Interviewer: This site on SarZ, an HTH-type transcriptional regulator, mixes acidic and basic side chains with a few nonpolar ones. How does an antibody Fv fit a surface where a charge that suits one residue may repel its neighbor?

The target sequence is: MGDISKDINSKFPNNRIKAFINIKYTANWVSSKENEFFKQYSISSQQFNILRILRGAKKAIKVQTIKDRMIERAPNATRLMDKLCEKDLISRIRCEHDRRVVYIDITKKGESLLEEIDKNLHLDFINNLTEEEATQLSNLLDKIRQ

The starting antibody is: VH: QVQLQESGPGLVKPSETLSLTCTVSGFKGVYYNDHWVRQAPGKGLEWLGVIEDGGNPHYNTPFTSRLTISVDTSKNQFSLKLSSVTAADTAVYYCARSLNGGSDHWGQGTLVTVSS VL: EIVLTQSPDFQSVTPKEKVTITCRASQSVRYYLHWYQQKPDQSPKLLIKHADTLESGIPSRFSGSGSGTDFTLTINSLEAEDAATYYCQQDSDLPYTFGQGTKLEIK

The two are predicted to dock like this:
């Protein structure tokens, strides 16, 4: 069982500050677990997100549309796409009417990789929470952003 | 082992609402879409609608005014309500789950008869 | 709405023969075309997704081909258990649609 006070060897002045730090610590912990998982497929979690956006579109879409749909700000989005293209997971199509516009499409190889990932992607660590606890946590996190 | 199971009344009177629930067990995946499909006796498959993993439903055109698809994540269930039914709505109703194109998992199907 | 038209509607076939079923879309679905098998009194079973990708556990005598508007399901060396109704389905554009079905029977 995790305990942030032990994990970072720290005391907190009150429970609100403890929760604030715990949110940040836990978000990084989750990101680390995700990246460990995606490493076996030679992609990052951000690259997985790009592939999912493209699969959901089911057509070639503009690079800017991909950037707009990413939840996290991705200043390296172009570099992430370069690596995906090198692996033949996406393809680039330049617009004839405006050479500055580039369309991105997922390839069948990219679709097949997503299928393999979807069959194996489990968030087992969130099963440590009951449905009631997960609901309470989600509500509390939403309350913070009010 | 992933299982989908439809449940609900097998007999519905004309003009009433057909209500079905699909219960999902053994599924460990994160991203999926949930569908309802029906098949009238001796006929082909008819796609009714989907509810996406964000809770956004889409319905086949003839059903947009009568069909509601909803989700109860706390019970691992999704549901179908079809209002103002007639004999033409008599069919086997299937729930299905798709991961990455095509429906990978299907319920056994439940016959719903619309009759007085 | 994208209409999928299968051919033939019905085919009576001899075991061990090659069977070809076609599916024609009224507009391009690219590769977002899937094939299902449905045996009597059973649920549909996904055979092939994305035109040509064989699902895990499906015998290798099944294969799919095509893109855009013209698609083919092939059964090489038909077995008795392959007697079923076969459906194509597109999920390129909403509303999603099925073909009318092709019934295969054994002679």

Designer: We can follow that mutation by mutation, comparing each trial with the parent sequence, the best design so far. All structures and outcomes here are computed predictions about the interface, not measurements. Antibody residues carry a VH or VL label, and the rest belong to SarZ. Numbering is sequential along each chain.

Interviewer: The first trial is VL Tyr31Ala/Tyr32Trp/Tyr96Ala. VL Tyr31 rests against Lys108 and Glu111, hydrogen-bonding to Glu111 and the Ile106 backbone. VL Tyr32 also bonds to Glu111 and leans on Lys58, which VL Tyr96 only grazes. Is the variant a stronger or weaker binder than the parent sequence?

Designer: Far weaker, by prediction, and no reliable binding pose emerges. Disturbing both rings beside Glu111 may be responsible, but the mutations can't be separated.

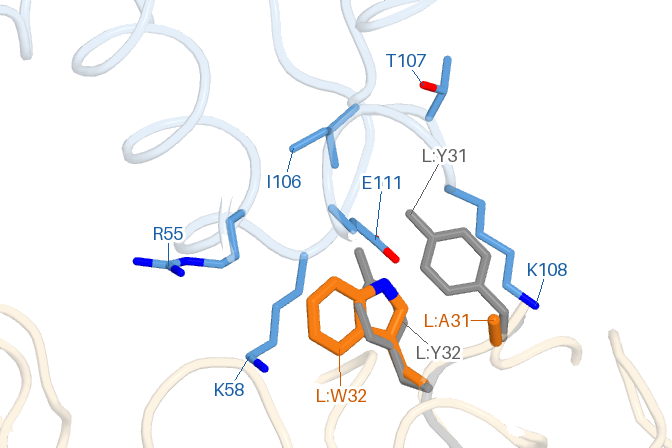
VL Tyr31Ala/Tyr32Trp near SarZ Lys58, Lys108 and Glu111, with old side chains gray, new ones orange and target residues blue. Only one of the repeated predictions is pictured each time, with dashes for its possible hydrogen bonds; some don't hold up in repeat predictions, and the text doesn't count them.

Interviewer: VH Tyr31 sits against Phe48, Arg52 and Leu121. VL Arg30 bonds to the Lys58 backbone and forms a salt bridge with Asp105, while VL Asp52 pairs with Lys108. If we make VH Tyr31Leu and VL Arg30Met/Asp52Gly, do we lose affinity?

Designer: Yes, predicted affinity falls sharply. The antibody's placement becomes uncertain, plausibly because neutral residues cannot keep those salt bridges and leucine lacks a flat aromatic face.

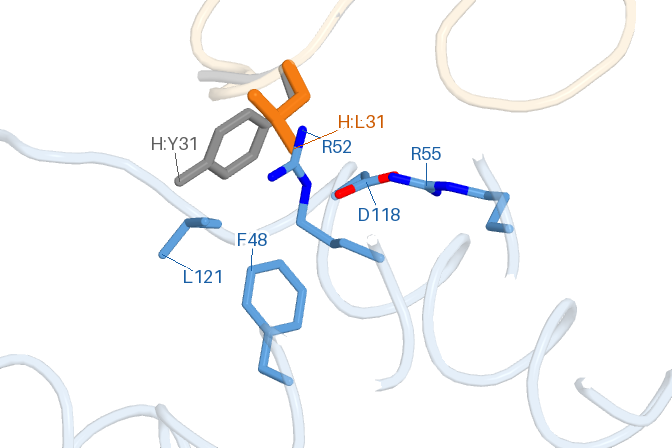
VH Tyr31Leu, laid onto the parent's pose, near SarZ Phe48, Arg52 and Leu121.

Interviewer: Take VH Tyr31Gln with VL Tyr31Glu, replacing the rings against Phe48 and Glu111, respectively. Would you tag it better, worse or a tie?

Designer: Worse, by a wide predicted margin, with no trustworthy pose. Both aromatic surfaces go, and the new glutamate could repel Glu111.

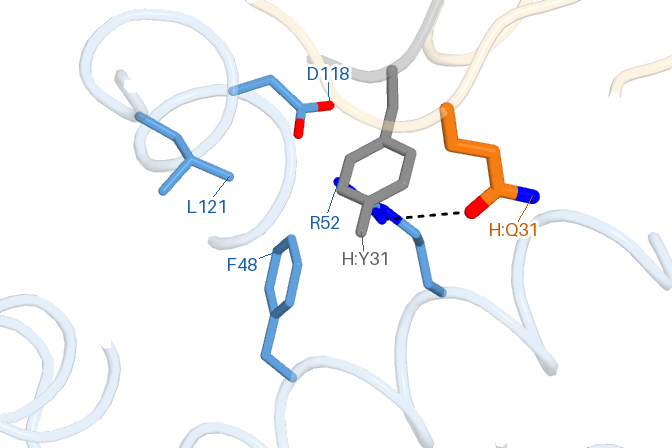
VH Tyr31Gln beside SarZ Phe48, Arg52, Asp118 and Leu121.

Interviewer: VH Lys28 lies against His122, and VL Tyr32 spans Lys58 and Glu111. Suppose I claim that VH Lys28Tyr with VL Tyr32Asp binds better than the parent sequence. Agree or disagree?

Designer: Disagree; it is expected to bind much worse, and its contacts can't be assigned. Aspartate might suit Lys58, but it would also put negative charge where tyrosine donates a hydrogen bond to Glu111.

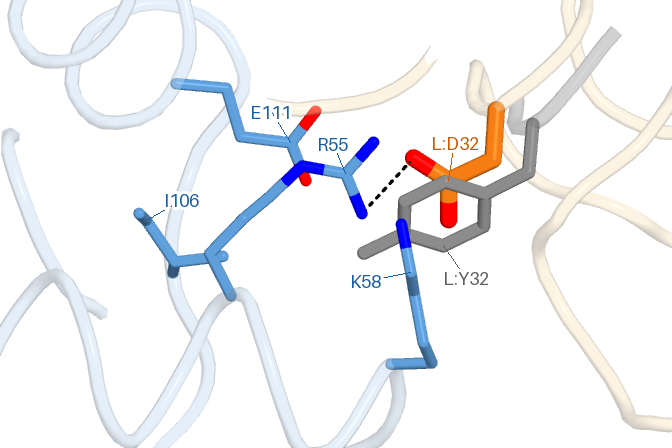
VL Tyr32Asp with SarZ Arg55, Lys58, Ile106 and Glu111.

Interviewer: Next comes VH Tyr31Ser with VL Arg30Glu/Glu55Asn. The tyrosine covers Phe48, Arg52 and Leu121, the arginine pairs with Asp105, and the glutamate sits near the similarly charged Glu115. Stronger or weaker?

Designer: Much weaker in the prediction, without a dependable pose. Any relief near Glu115 is probably outweighed by losing the ring, turning an acid toward Asp105, or both.

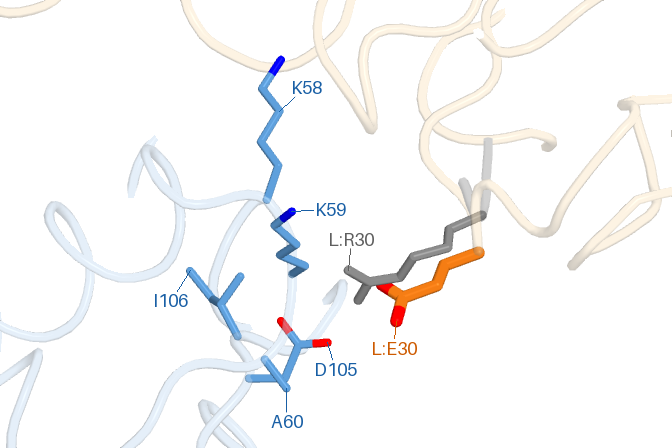
VL Arg30Glu near SarZ Lys58, Lys59 and Asp105.

Interviewer: VL Arg30 holds Asp105 and the Lys58 backbone, and VL Tyr31 hydrogen-bonds to Glu111 and the Ile106 backbone. If we make VL Arg30Lys/Tyr31Phe, do we lose affinity?

Designer: No, we gain predicted affinity, and this becomes the parent sequence. VL Lys30 keeps the arginine's interactions. VL Phe31 gives up the hydrogen bonds but nestles against Thr107, Lys108 and Glu111. Glu111 gains a hydrogen bond from VH Asn100 and packing from VL Tyr32, although VH Asp104 now approaches the like-charged Glu115. The hydroxyl appears dispensable, perhaps because Glu111 has other partners, but neither mutation can take sole credit.

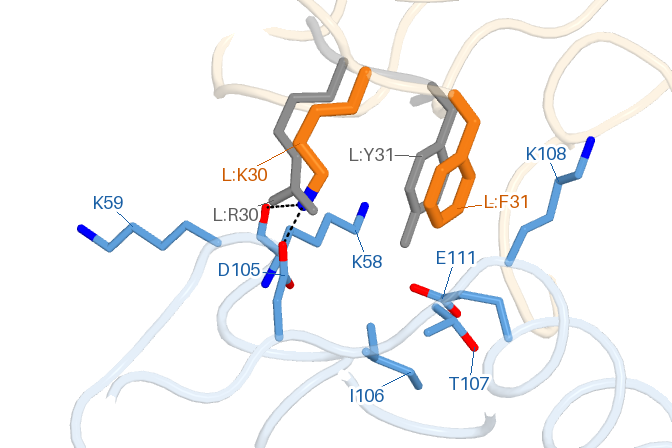
VL Arg30Lys/Tyr31Phe among SarZ Lys58, Asp105, Thr107, Lys108 and Glu111.

Interviewer: Now VH Tyr31Gln with VL Phe31Trp, changing the ring against Phe48, Arg52 and Leu121 and the ring against Thr107, Lys108 and Glu111. Better, worse or tie?

Designer: Worse, as modelled. VL Trp31 keeps those neighbors and adds Ile106, but VH Gln31 offers only a hydrogen bond to Arg52. VH Asp53 loses its salt bridge to Arg52, and VH Asn100 lets go of Glu115 and the Glu111 backbone. Lost VH packing is a likely cause, though the tryptophan may contribute.

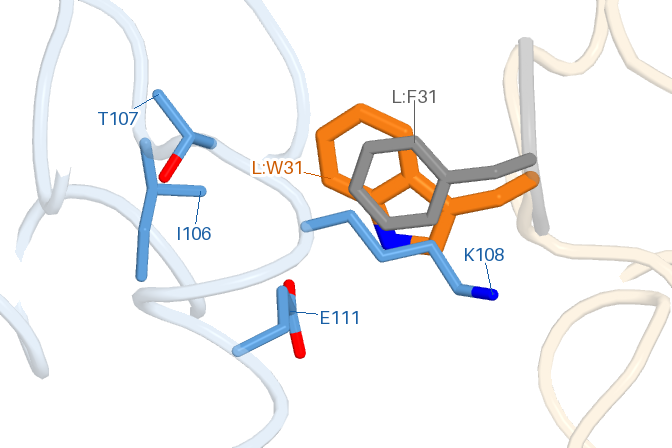
VL Phe31Trp beside SarZ Ile106, Thr107, Lys108 and Glu111.

Interviewer: VH Gly29 skims Asp118, Leu121 and His122, VH Tyr31 covers the Phe48 patch, and VL Glu55 lies near Glu115. My claim is that VH Gly29Asp/Tyr31Lys with VL Glu55Asp binds better. Do you agree?

Designer: I disagree; predicted binding is worse. VH Asp29 just brushes Leu123, VH Lys31 hardly reaches Arg52, and VL Asp55 has no consistent partner. VH Val30 leaves Leu121 and Leu123, and the VH Asp53 bridge to Arg52 breaks. Lysine probably sits poorly beside arginine, and replacing glycine may reshape the loop.

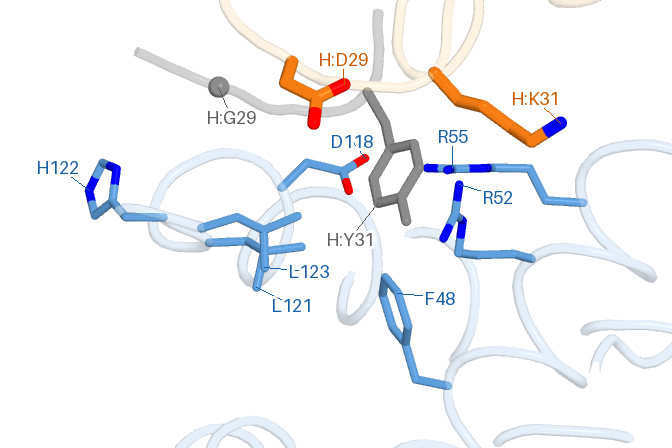
VH Gly29Asp/Tyr31Lys near SarZ Phe48, Arg52, Leu121 and Leu123.

Interviewer: Consider VH Leu99Trp/Asn100Ser with VL Ser92Ala. VH Leu99 makes glancing contact with Arg55, Asp118 and Lys119, as VL Ser92 does with Lys58. VH Asn100 hydrogen-bonds to Arg55 and Glu111 and rests on Glu115. Stronger or weaker than the parent sequence?

Designer: Stronger, by prediction, so all three mutations carry forward. VH Trp99 lies across Glu115, Asp118 and Lys119. VH Ser100 keeps the Arg55 bond and fits against Glu111 and Glu115, bonding to their backbones. VL Ala92 still only grazes Lys58.

Elsewhere, Lys119 gains packing from VH Phe27 and a salt bridge with VH Asp104, and VH Tyr31 reaches Asp118. VL Glu55 no longer crowds Glu115, while VH Val30 loses Leu121. A broad ring can cover the carbon portions of charged side chains, and a small neighbor may let it settle closer, though no trial isolates either effect.

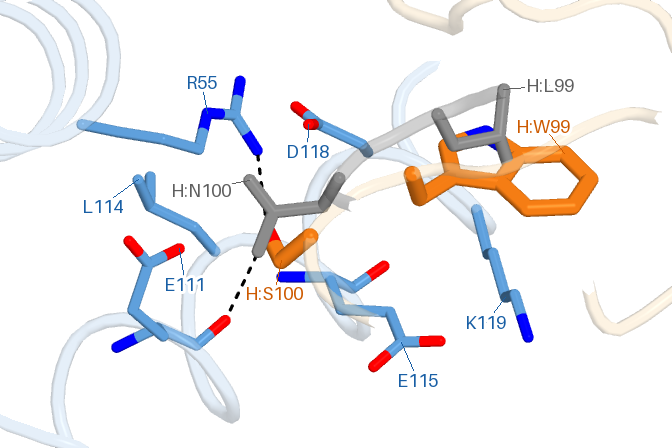
VH Leu99Trp/Asn100Ser with SarZ Arg55, Glu111, Glu115, Asp118 and Lys119.

Interviewer: VL Tyr32 presses against Lys58 and Glu111, bonding to the latter, and VL Asp52 pairs with Lys108. Does VL Tyr32Val/Asp52Thr cost us affinity?

Designer: Yes, computed affinity drops steeply, and no convincing pose remains. Valine lacks tyrosine's reach and hydroxyl, and threonine lacks aspartate's charge, so either could be the cause.

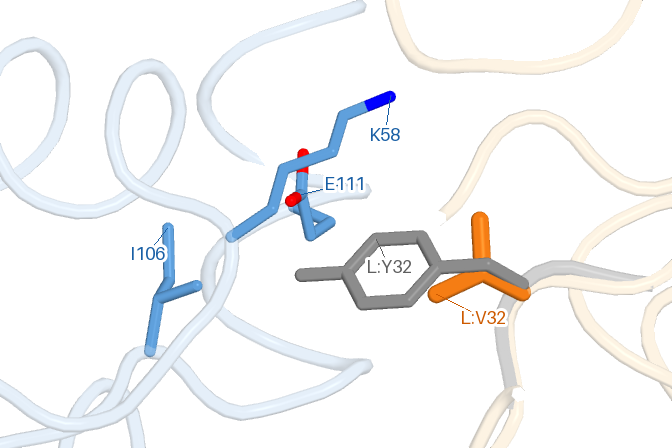
VL Tyr32Val, laid onto the parent's pose, near SarZ Lys58, Ile106 and Glu111.

Interviewer: VH Val30 touches Leu123, and VH Ser100 links Arg55 with the Glu111 and Glu115 backbones. Tag VH Val30Leu/Ser100His: better, worse or tie?

Designer: Worse, in the prediction. VH His100 bonds to Arg55 and Asp118 and leans on Glu115 and Asp118, but the backbone bonds vanish. VH Leu30 scarcely meets Leu123. VH Phe27, VH Lys28 and VH Tyr31 lose Lys119, His122 and Phe48, respectively, which suggests that the added bulk displaces their loop.

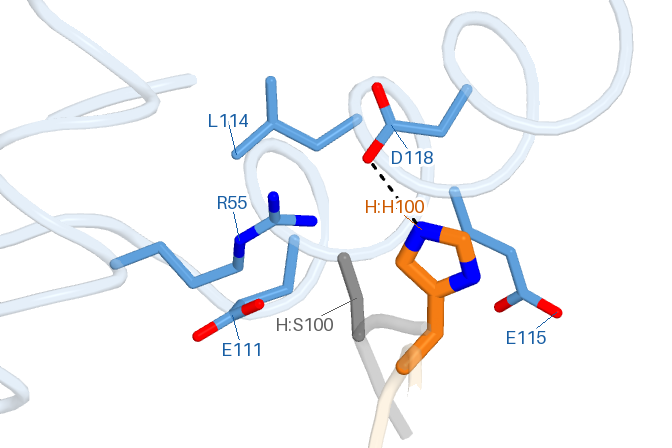
VH Ser100His beside SarZ Arg55, Glu111, Glu115 and Asp118.

Interviewer: VH Tyr31Gln/Ser100Asp replaces that same serine and the ring spanning Phe48, Arg52, Asp118 and Leu121. I claim it binds better. Agree or disagree?

Designer: Disagree; modelled binding is far worse. VH Asp100 forms a salt bridge with Arg55, but loses the Glu111 backbone bond and brings its charge near Glu111 and Asp118. VH Gln31 retains only Arg52 and Asp118. VH Val30 shifts from Leu123 to Asp118, VH Phe27 replaces VH Lys28 against His122, and the VH Asp53 bridge breaks. Repulsion and lost nonpolar packing probably outweigh the new charge pair.

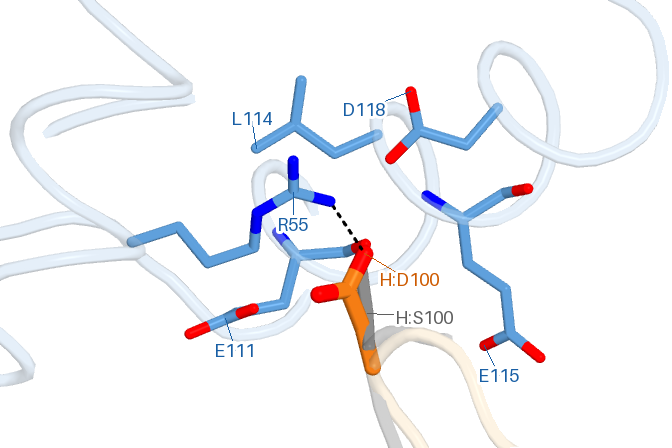
VH Ser100Asp among SarZ Arg55, Glu111, Glu115 and Asp118.

Interviewer: VL Phe31 rests on Thr107, Lys108 and Glu111, while VL Ala92 brushes Lys58. Is VL Phe31Asn/Ala92Tyr stronger or weaker?

Designer: It is predicted to be far weaker, with a pose too uncertain to read. Asparagine probably cannot replace the ring's packing, and tyrosine may not fit near Lys58.

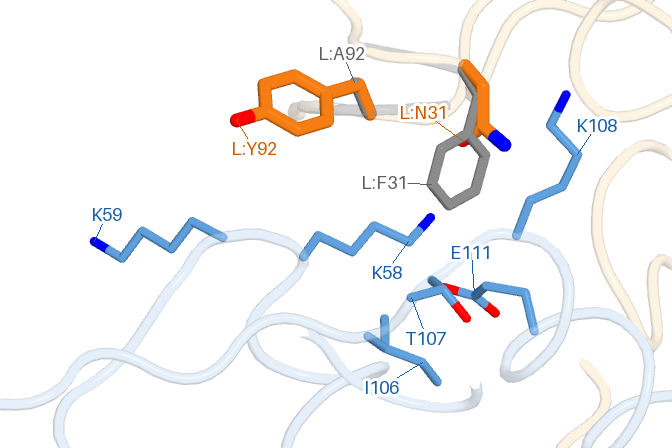
VL Phe31Asn/Ala92Tyr, laid onto the parent's pose, near SarZ Lys58, Thr107, Lys108 and Glu111.

Interviewer: VH Phe27 contacts Lys119, VH Lys28 contacts His122, and VL Asp91 holds Lys58 through a salt bridge and its own backbone. If we make VH Phe27Ala/Lys28Asn with VL Asp91Glu, do we lose affinity?

Designer: Yes, expected affinity falls. VH Ala27 has no lasting contact, VH Asn28 still meets His122, and VL Glu91 keeps only the backbone bond. VH Gly29 and VH Val30 engage Leu121, and VL Tyr96 bonds to Lys58, but VH Ser100 loses its bonds to the target's backbone. The new contacts apparently fail to make up for the losses.

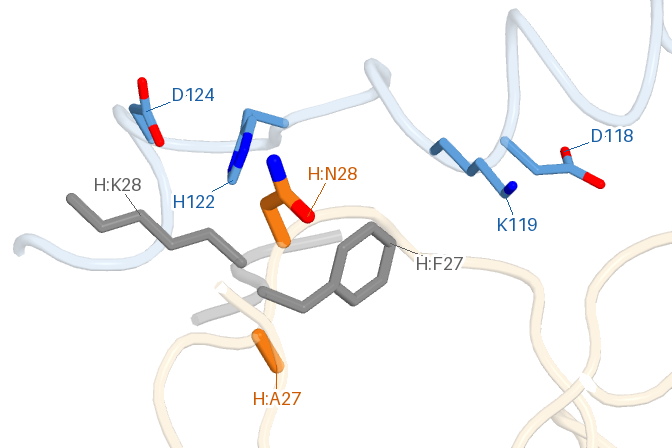
VH Phe27Ala/Lys28Asn near SarZ Asp118, Lys119, His122 and Asp124.

Interviewer: Which design comes out best overall?

Designer: The one with VH Leu99Trp/Asn100Ser and VL Arg30Lys/Tyr31Phe/Ser92Ala. It is predicted to bind far better than the start, with moderate confidence in the modelled interface.

Its sequence is: VH: QVQLQESGPGLVKPSETLSLTCTVSGFKGVYYNDHWVRQAPGKGLEWLGVIEDGGNPHYNTPFTSRLTISVDTSKNQFSLKLSSVTAADTAVYYCARSWSGGSDHWGQGTLVTVSS VL: EIVLTQSPDFQSVTPKEKVTITCRASQSVKFYLHWYQQKPDQSPKLLIKHADTLESGIPSRFSGSGSGTDFTLTINSLEAEDAATYYCQQDADLPYTFGQGTKLEIK

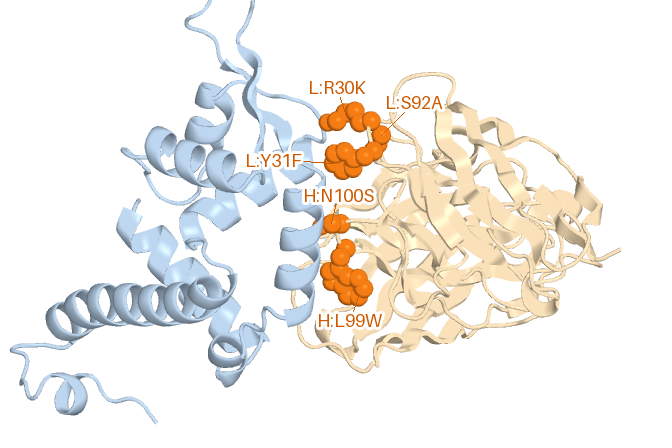
The final complex, with SarZ pale blue, the antibody pale orange and side chains that differ from the start as orange spheres.

Interviewer: So what does this target want from a binder?

Designer: The predictions favor aromatic packing, even over charged residues: VH Tyr31 on Phe48, Arg52 and Leu121, VH Trp99 across Glu115, Asp118 and Lys119, and VL Phe31 and VL Tyr32 around Glu111. At VH position 100 they favor a small, neutral hydrogen-bonding residue that reaches Arg55 and the helix backbone. Matched charges surround these, with VL Lys30 meeting Asp105, VL Asp52 meeting Lys108, VL Asp91 meeting Lys58, VH Asp53 meeting Arg52 and VH Asp104 meeting Lys119.

They disfavor removing those rings, breaking the charge pairs, placing acids beside Glu111, or enlarging VH Val30 and VH Ser100 together. Since every trial combines mutations, each preference for a single position remains an inference.